# Nanobody changes against a phage tail assembly chaperone

This site posed the problem of covering aromatic and aliphatic side chains while accommodating the lysines and acidic residues among them. It spanned strand, helix and loop residues of the phage tail assembly chaperone protein from an uncultured Caudovirales phage. All structures and binding effects described here were inferred by computation, not observed in experiments.

Target sequence: MNIIFGKENIKQDNKYIVLELDTIRFQPTNKKVTAYCVVEQVPILDMPKVDSMRSLHENLLINYRKRDWNFCEQALEHLQGFWGSELDTYYSDLRTRIETYQEKAPEGEWDGCIEKSLSFT

Starting nanobody: EVQLVESGGGLVQTGGSLRLSCTASGSILILIAMGWYRQVPGTQYELVAGITVDGTTKYEDSVKGRFTISRDNAKNTLYLQMNSLKPEDTGMYYCAGEHLFGGKESWGQGTQVTVSS

The predicted pose of the binder on its target:
């Protein structure tokens, strides 16, 4: 299971599942880069469940941008543990962000991006 | 897990050049940002040069115009071209990479750069 930045760096191959993660906006250029998770060893025996969980993951992202935190929490309950590895880390990070946003909503024209500047500390 | 290994350090005279390499055990495309840090014994680490996954670069003021950071994604390698070296550039140089999640960082073991007068 690998994380890849940039859609152009993903090889299209039906042996792999590609799940969109966060989009990062880099300051000061405002350039955006989207992270993707590539799942290399799909349990083929459960393909209908895999398709369902892919759809749930896509809906998680859609509703996250709509600020529908209740949907996101329910989706995360089902998604956590299904793929494992880096996706569990992503879901845990997202859950933490949602808890923050439930206390103080993102203001203005928030588009769901993570804001980053060069800092390696 | 990505392992980073530096190479290219050594002894060089003032005004000389060195090229540092940092080779990753896997794709550097999993790192949101990479950089070169240096430490003189008894001091804190300082960022020398950094590059984000989108190609944006940042340099410490003392190295601007002399050092160039670059990366080769196909070779999973980060470079630091160091020109016009000065004795104050002497130190241990570390390659580091920031992962997307959890503030996780990968660090190399360092390569020594010594600039003699």
């Amino acid at each position: 299971m690998n994380i890849i930045f940039g859609k152009e760096n993903i090889k299209q191959d039906n042996k792999y599942i590609v799940l969109e993660l966060d989009t990062i906006r880099f300051q000061p250029t405002n350039k955006k880069v989207t992270a993707y998770c590539v799942v290399e060893q799909v349990p083929i025996l459960d393909m209908p469940k895999v398709d369902s969980m892919r759809s749930l993951h896509e809906n998680l992202l859609i509703n996250y941008r709509k600020r529908d935190w209740n949907f996101c929490e329910q989706a995360l309950e089902h998604l956590q543990g299904f793929w494992g590895s880096e996706l569990d880390t992503y879901y845990s990070d997202l859950r933490t962000r949602i808890e923050t946003y439930q206390e103080k909503a993102p203001e203005g024209e928030w588009d769901g991006c993570i804001e980053k500047s060069l800092s390696f500390t | 897990e990505v392992q980073l290994v530096e190479s290219g350090g050594g002894l060089v005279q003032t005004g000389g050049s060195l090229r540092l390499s940092c080779t990753a055990s896997g794709s550097i495309l999993i790192l949101i940002a990479m950089g070169w840090y240096r430490q003189v014994p008894g001091t804190q680490y300082e960022l020398v040069a950094g590059i984000t996954v989108d190609g944006t670069t940042k340099y410490e003021d003392s190295v601007k115009g002399r050092f160039t950071i670059s990366r080769d994604n196909a070779k999973n390698t980060l470079y630091l071209q160091m020109n016009s070296l000065k004795p104050e550039d002497t130190g241990m140089y570390y390659c580091a990479g920031e992962h997307l999640f959890g503030g996780k960082e990968s660090w190399g073991q360092g390569t020594q750069v010594t600039v003699s007068s």

Numbering is sequential along each chain and follows no antibody scheme. Each variant was built on and compared with the parent, meaning the best design at that point.

## Glu98 to His

Changing binder Glu98 to His in CDR3 had a positive predicted effect. The glutamate had formed a salt bridge with target Lys116, whereas histidine lay against both that lysine and target Phe120. Packing may have been worth more here than the charge pair. This variant became the parent.

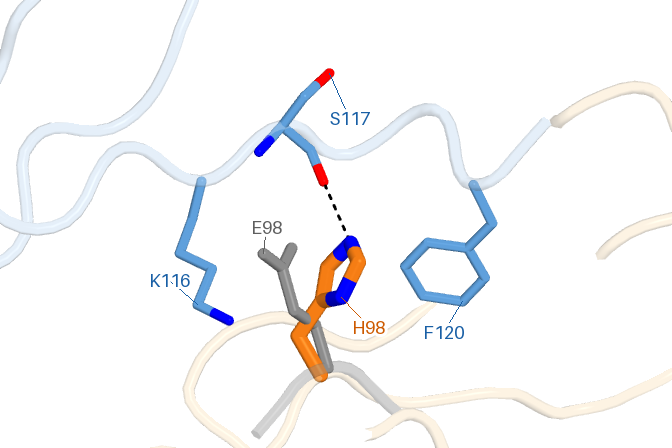
Glu98 to His beside target Lys116 and Phe120, with the old side chain overlaid in gray, the new one in orange and target residues in blue. These views use one predicted model apiece and draw its polar contacts as dashes; only those that persist from model to model count as bonds in the text.

## Ile28 to Gln, Leu29 to Ser and Thr52 to Leu

Together, Ile28 to Gln, Leu29 to Ser and Thr52 to Leu gave a positive predicted effect. Neither new CDR1 residue, Gln28 or Ser29, engaged the target consistently. In CDR2, Leu52 kept threonine's contacts with target Phe26 and Leu118 and also reached target Lys31. A longer nonpolar side chain plausibly suited that patch, but no change was isolated. All three were carried forward.

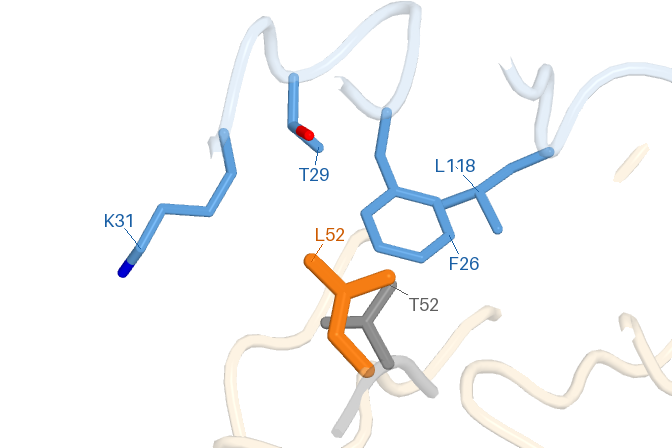
Thr52 to Leu among target Phe26, Lys31 and Leu118.

## Ile32 to Asn

The predicted effect of Ile32 to Asn in CDR1 was strongly negative. Isoleucine had rested against target Phe5, Ile24, Phe26 and Lys116, and asparagine retained only Phe5. A polar amide was probably a poor match for this largely hydrophobic surface.

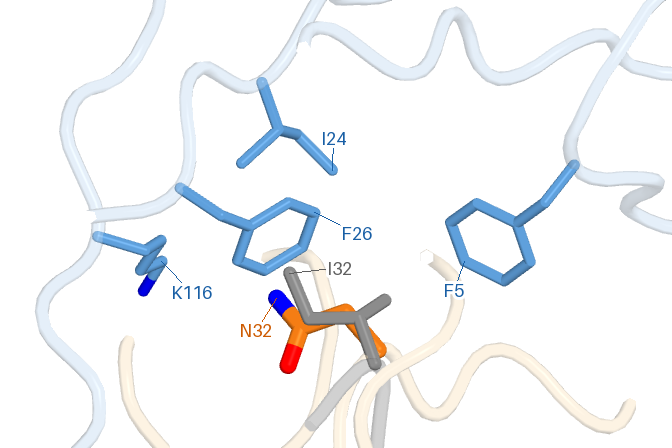
Ile32 to Asn with target Phe5, Ile24, Phe26 and Lys116.

## Asp54 to Tyr

Asp54 to Tyr in CDR2 had a large negative predicted effect. A salt bridge with target Lys31 gave way to packing against target Val33. The ring's nonpolar contact apparently could not make up for the lost charge pair.

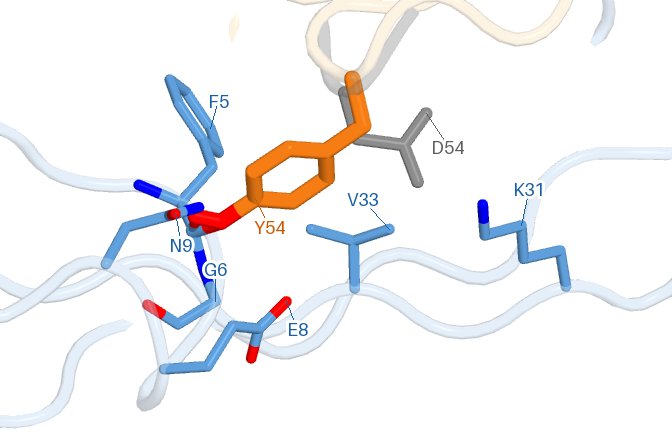
Asp54 to Tyr near target Phe5, Lys31 and Val33.

## Gly102 to Leu

For Gly102 to Leu in CDR3, the predicted effect was negative. The backbone hydrogen bond to target Asp93 survived, but the side chain found no partner, and binder Ile30 lost touch with target Ile3. The loop may have benefited from glycine's conformational freedom.

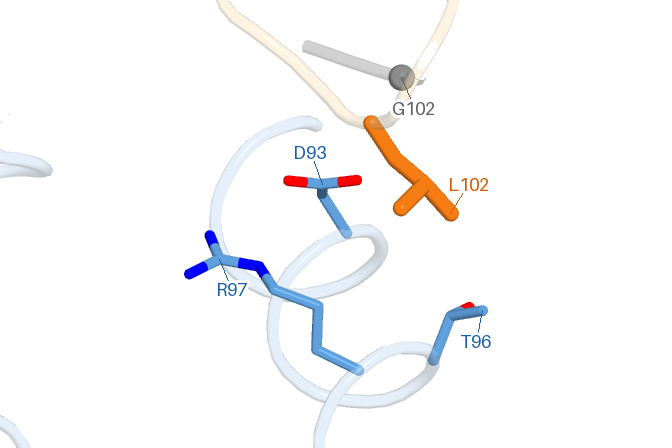
Gly102 to Leu beside target Asp93, Thr96 and Arg97.

## Ile32 to Val

Shortening binder Ile32 to Val produced a positive predicted effect. Valine held on to target Phe5, Phe26 and Lys116 and gave up target Ile24, which binder Leu100 now contacted. Removing one carbon may have eased the fit while preserving a nonpolar, branched side chain. Val32 was kept in the new parent.

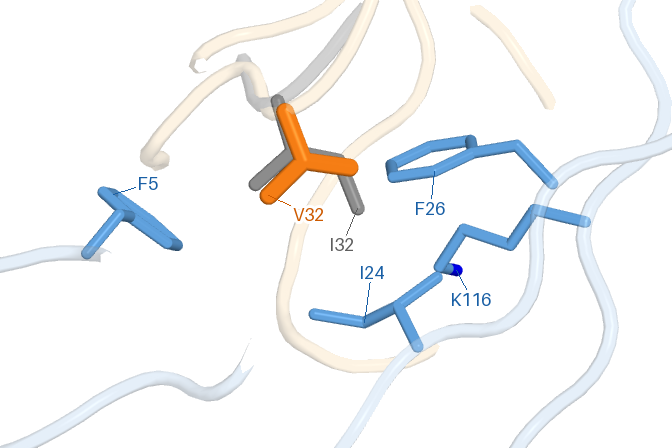
Ile32 to Val against target Phe5, Ile24, Phe26 and Lys116.

## Ile30 to Val, Val32 to Ile and Asp54 to Gly

The variant combining Ile30 to Val, Val32 to Ile and Asp54 to Gly had a negative predicted effect. Binder Ile32 regained target Ile24, but binder Val30 no longer reached target Ile3. Glycine removed both the salt bridge to target Lys31 and the contact with target Val33. Any of the three changes could have contributed.

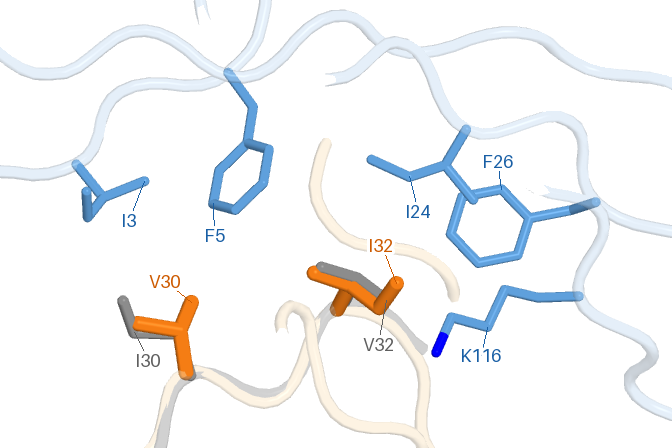
Val32 to Ile and Ile30 to Val with target Ile3, Phe5, Ile24 and Phe26.

## His98 to Ser

With His98 to Ser, the predicted effect was positive. In this parent, histidine had leaned on target Leu118. Serine instead hydrogen-bonded to target Lys116 and touched target Phe120, while binder Val32 and Val53 picked up target Ile24 and Phe26, respectively. A small hydroxyl side chain may have satisfied the lysine while letting the other loops settle. This variant became the parent.

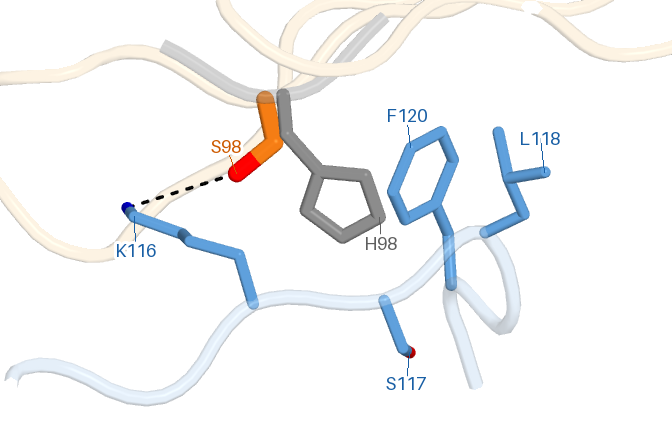
His98 to Ser beside target Lys116, Leu118 and Phe120.

## Gly35 to Ser

Gly35 to Ser in CDR1 was strongly negative in its predicted effect. Glycine had made no lasting contact, and serine only grazed target Leu118. Losses elsewhere included the hydrogen bond from binder Ser98 to target Lys116, suggesting that even a small side chain here disturbed the neighboring fit.

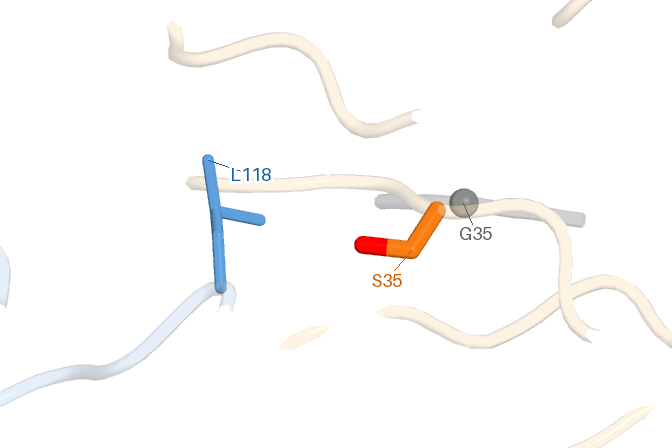
Gly35 to Ser near target Leu118.

## Ser98 to Glu

Returning binder Ser98 to Glu brought a large negative predicted effect. Glutamate restored the salt bridge with target Lys116 and still touched target Phe120, but binder Val53 lost target Phe26. As with the earlier histidine comparison, the cost of confining a carboxylate at this interface may have outweighed its attraction to lysine.

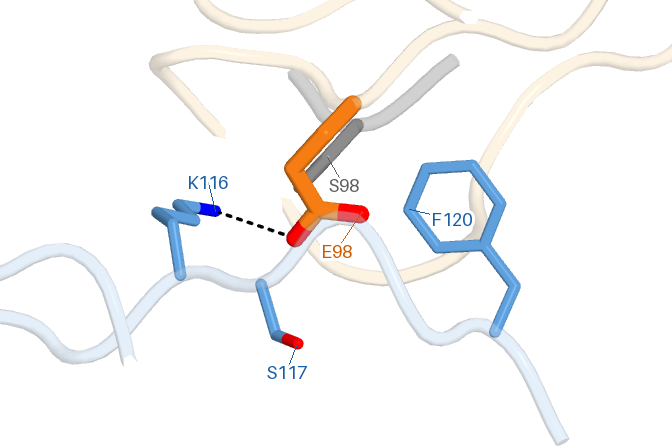
Ser98 to Glu with target Lys116, Ser117 and Phe120.

## Leu31 to Phe, Val32 to Ile and Phe101 to Ile

A strongly negative predicted effect followed from Leu31 to Phe, Val32 to Ile and Phe101 to Ile. Binder Phe31 merely brushed target Phe5, binder Ile32 traded target Phe5 for Phe26, and binder Ile101 traded target Asp93 for Glu86. The nanobody shifted, and its framework Tyr37 lost a hydrogen bond to the backbone of target Leu118. The changes' separate shares were unresolved.

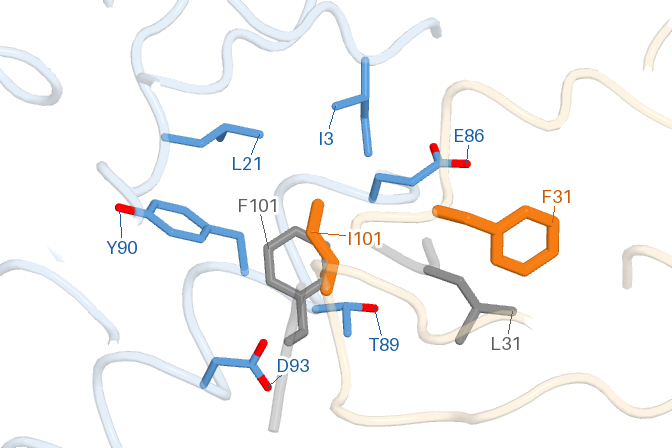
Phe101 to Ile and Leu31 to Phe with target Glu86, Thr89, Tyr90 and Asp93.

## Val32 to Ile

On its own, Val32 to Ile had a strongly negative predicted effect. Isoleucine added target Phe26 to valine's contacts, but binder Val53 lost that same ring, and binder Ser98 lost its hydrogen bond to target Lys116. The larger residue seemed to gain contact at its neighbors' expense.

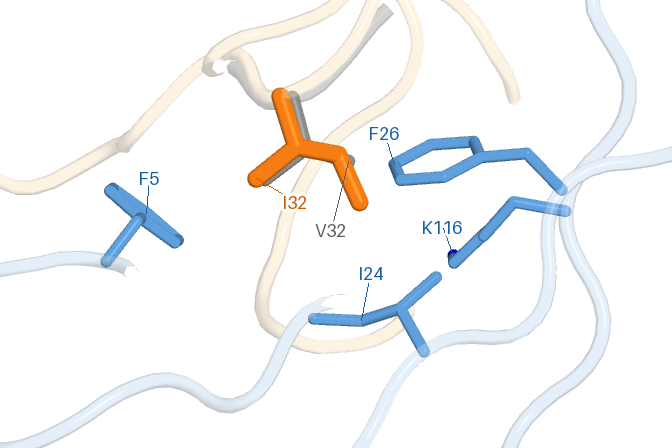
Val32 to Ile among target Phe5, Ile24, Phe26 and Lys116.

## Ser98 to Glu, His99 to Glu and Phe101 to Ile

The joint predicted effect of Ser98 to Glu, His99 to Glu and Phe101 to Ile was strongly negative. Binder Glu98 paired with target Lys116, but binder position 99 lost its backbone hydrogen bond to that residue. The binding orientation moved, and binder Ile101 left target Asp93 while reaching Ile3, Leu21 and Glu86. Glu98 had already been costly alone, so the other changes were hard to judge.

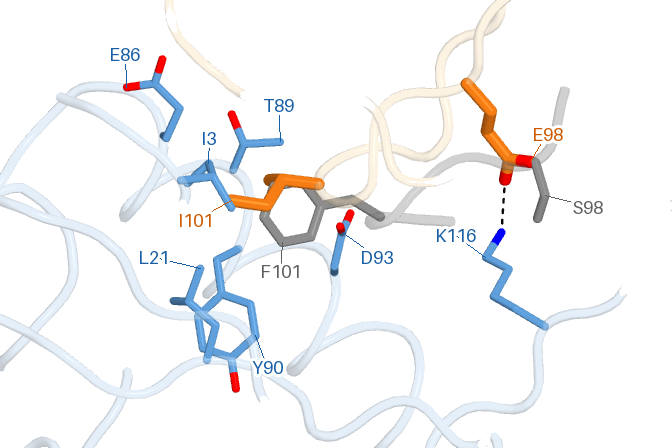
Phe101 to Ile and Ser98 to Glu with target Ile3, Leu21, Tyr90 and Lys116.

## Gly50 to Thr

Changing Gly50 to Thr in CDR2 gave a large negative predicted effect. Threonine packed against target Leu118, which glycine had only skimmed. However, binder Leu47 lost that leucine, and binder Val53 lost target Phe26. The added bulk probably displaced existing packing.

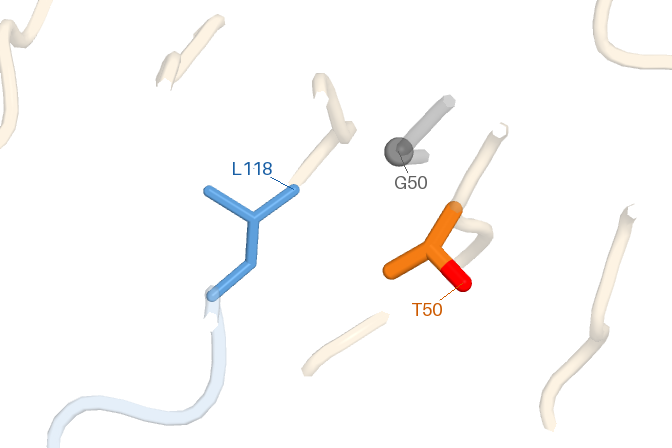
Gly50 to Thr beside target Leu118.

## Val32 to Leu, Val53 to Leu and Ser98 to Leu

When Val32 to Leu, Val53 to Leu and Ser98 to Leu were combined, the predicted effect was strongly negative. The first two leucines reached no new partners, and the third lost serine's hydrogen bond to target Lys116 and its contact with target Phe120. Crowding, the missing hydroxyl or both could have been responsible.

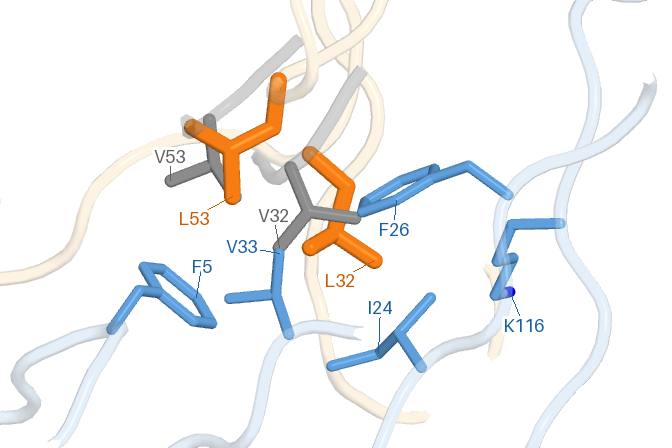
Val32 to Leu and Val53 to Leu with target Phe5, Ile24 and Phe26.

## Phe101 to Ile

Alone, Phe101 to Ile had a roughly neutral predicted effect. Isoleucine covered the same target helix residues, Thr89, Tyr90 and Asp93, although binder Gly102 lost its backbone hydrogen bond to Asp93. An aromatic ring therefore seemed dispensable here. The parent, with Phe101, was retained.

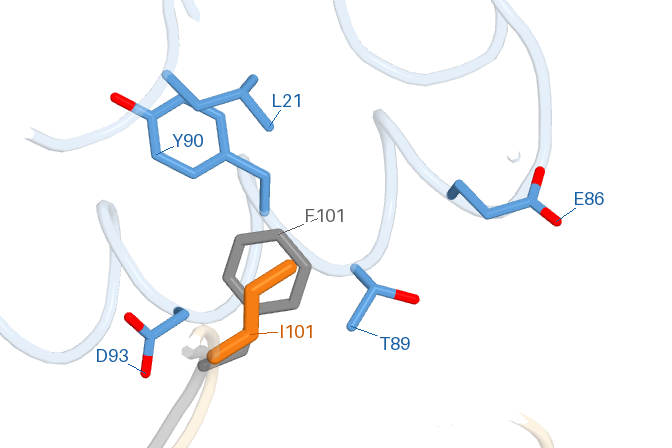
Phe101 to Ile against target Thr89, Tyr90 and Asp93.

## The final design and what the target favored

The best design carried Ile28 to Gln, Leu29 to Ser, Ile32 to Val, Thr52 to Leu and Glu98 to Ser. Their overall predicted effect relative to the start was strongly positive, and the interface was modelled with confidence.

Final nanobody: EVQLVESGGGLVQTGGSLRLSCTASGSQSILVAMGWYRQVPGTQYELVAGILVDGTTKYEDSVKGRFTISRDNAKNTLYLQMNSLKPEDTGMYYCAGSHLFGGKESWGQGTQVTVSS

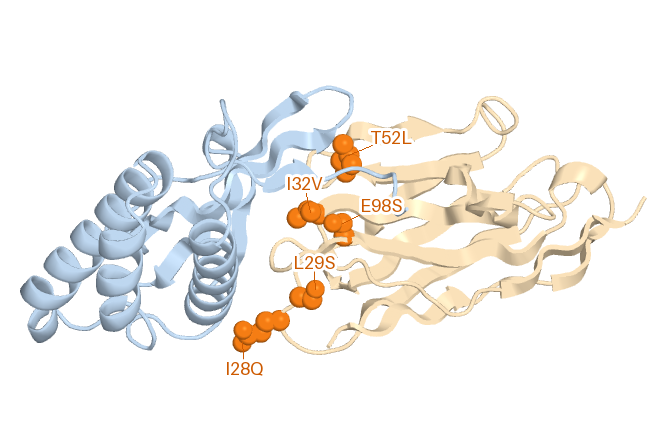
The final complex, with the target in pale blue, the binder in pale orange and side chains that differ from the start as orange spheres.

The predictions favored closely fitted aliphatic side chains over the target's hydrophobic strands. Binder Ile30, Val32, Leu52, Val53 and Leu100 together covered target Ile3, Phe5, Ile24 and Phe26, with valine the best residue tried at 32. Either Phe or Ile at binder position 101 suited the helix, and framework Tyr37, Leu47 and Trp107 met the target loop bearing Leu118 and Phe120.

For the target's lysines, the predictions favored a small hydrogen-bonding residue at binder position 98 facing Lys116, and aspartate at binder position 54 facing Lys31. They also favored keeping the binder's glycines at 35, 50 and 102. They disfavored glutamate at 98, a polar or larger residue at 32, and added bulk that gained a contact while costing neighboring residues theirs.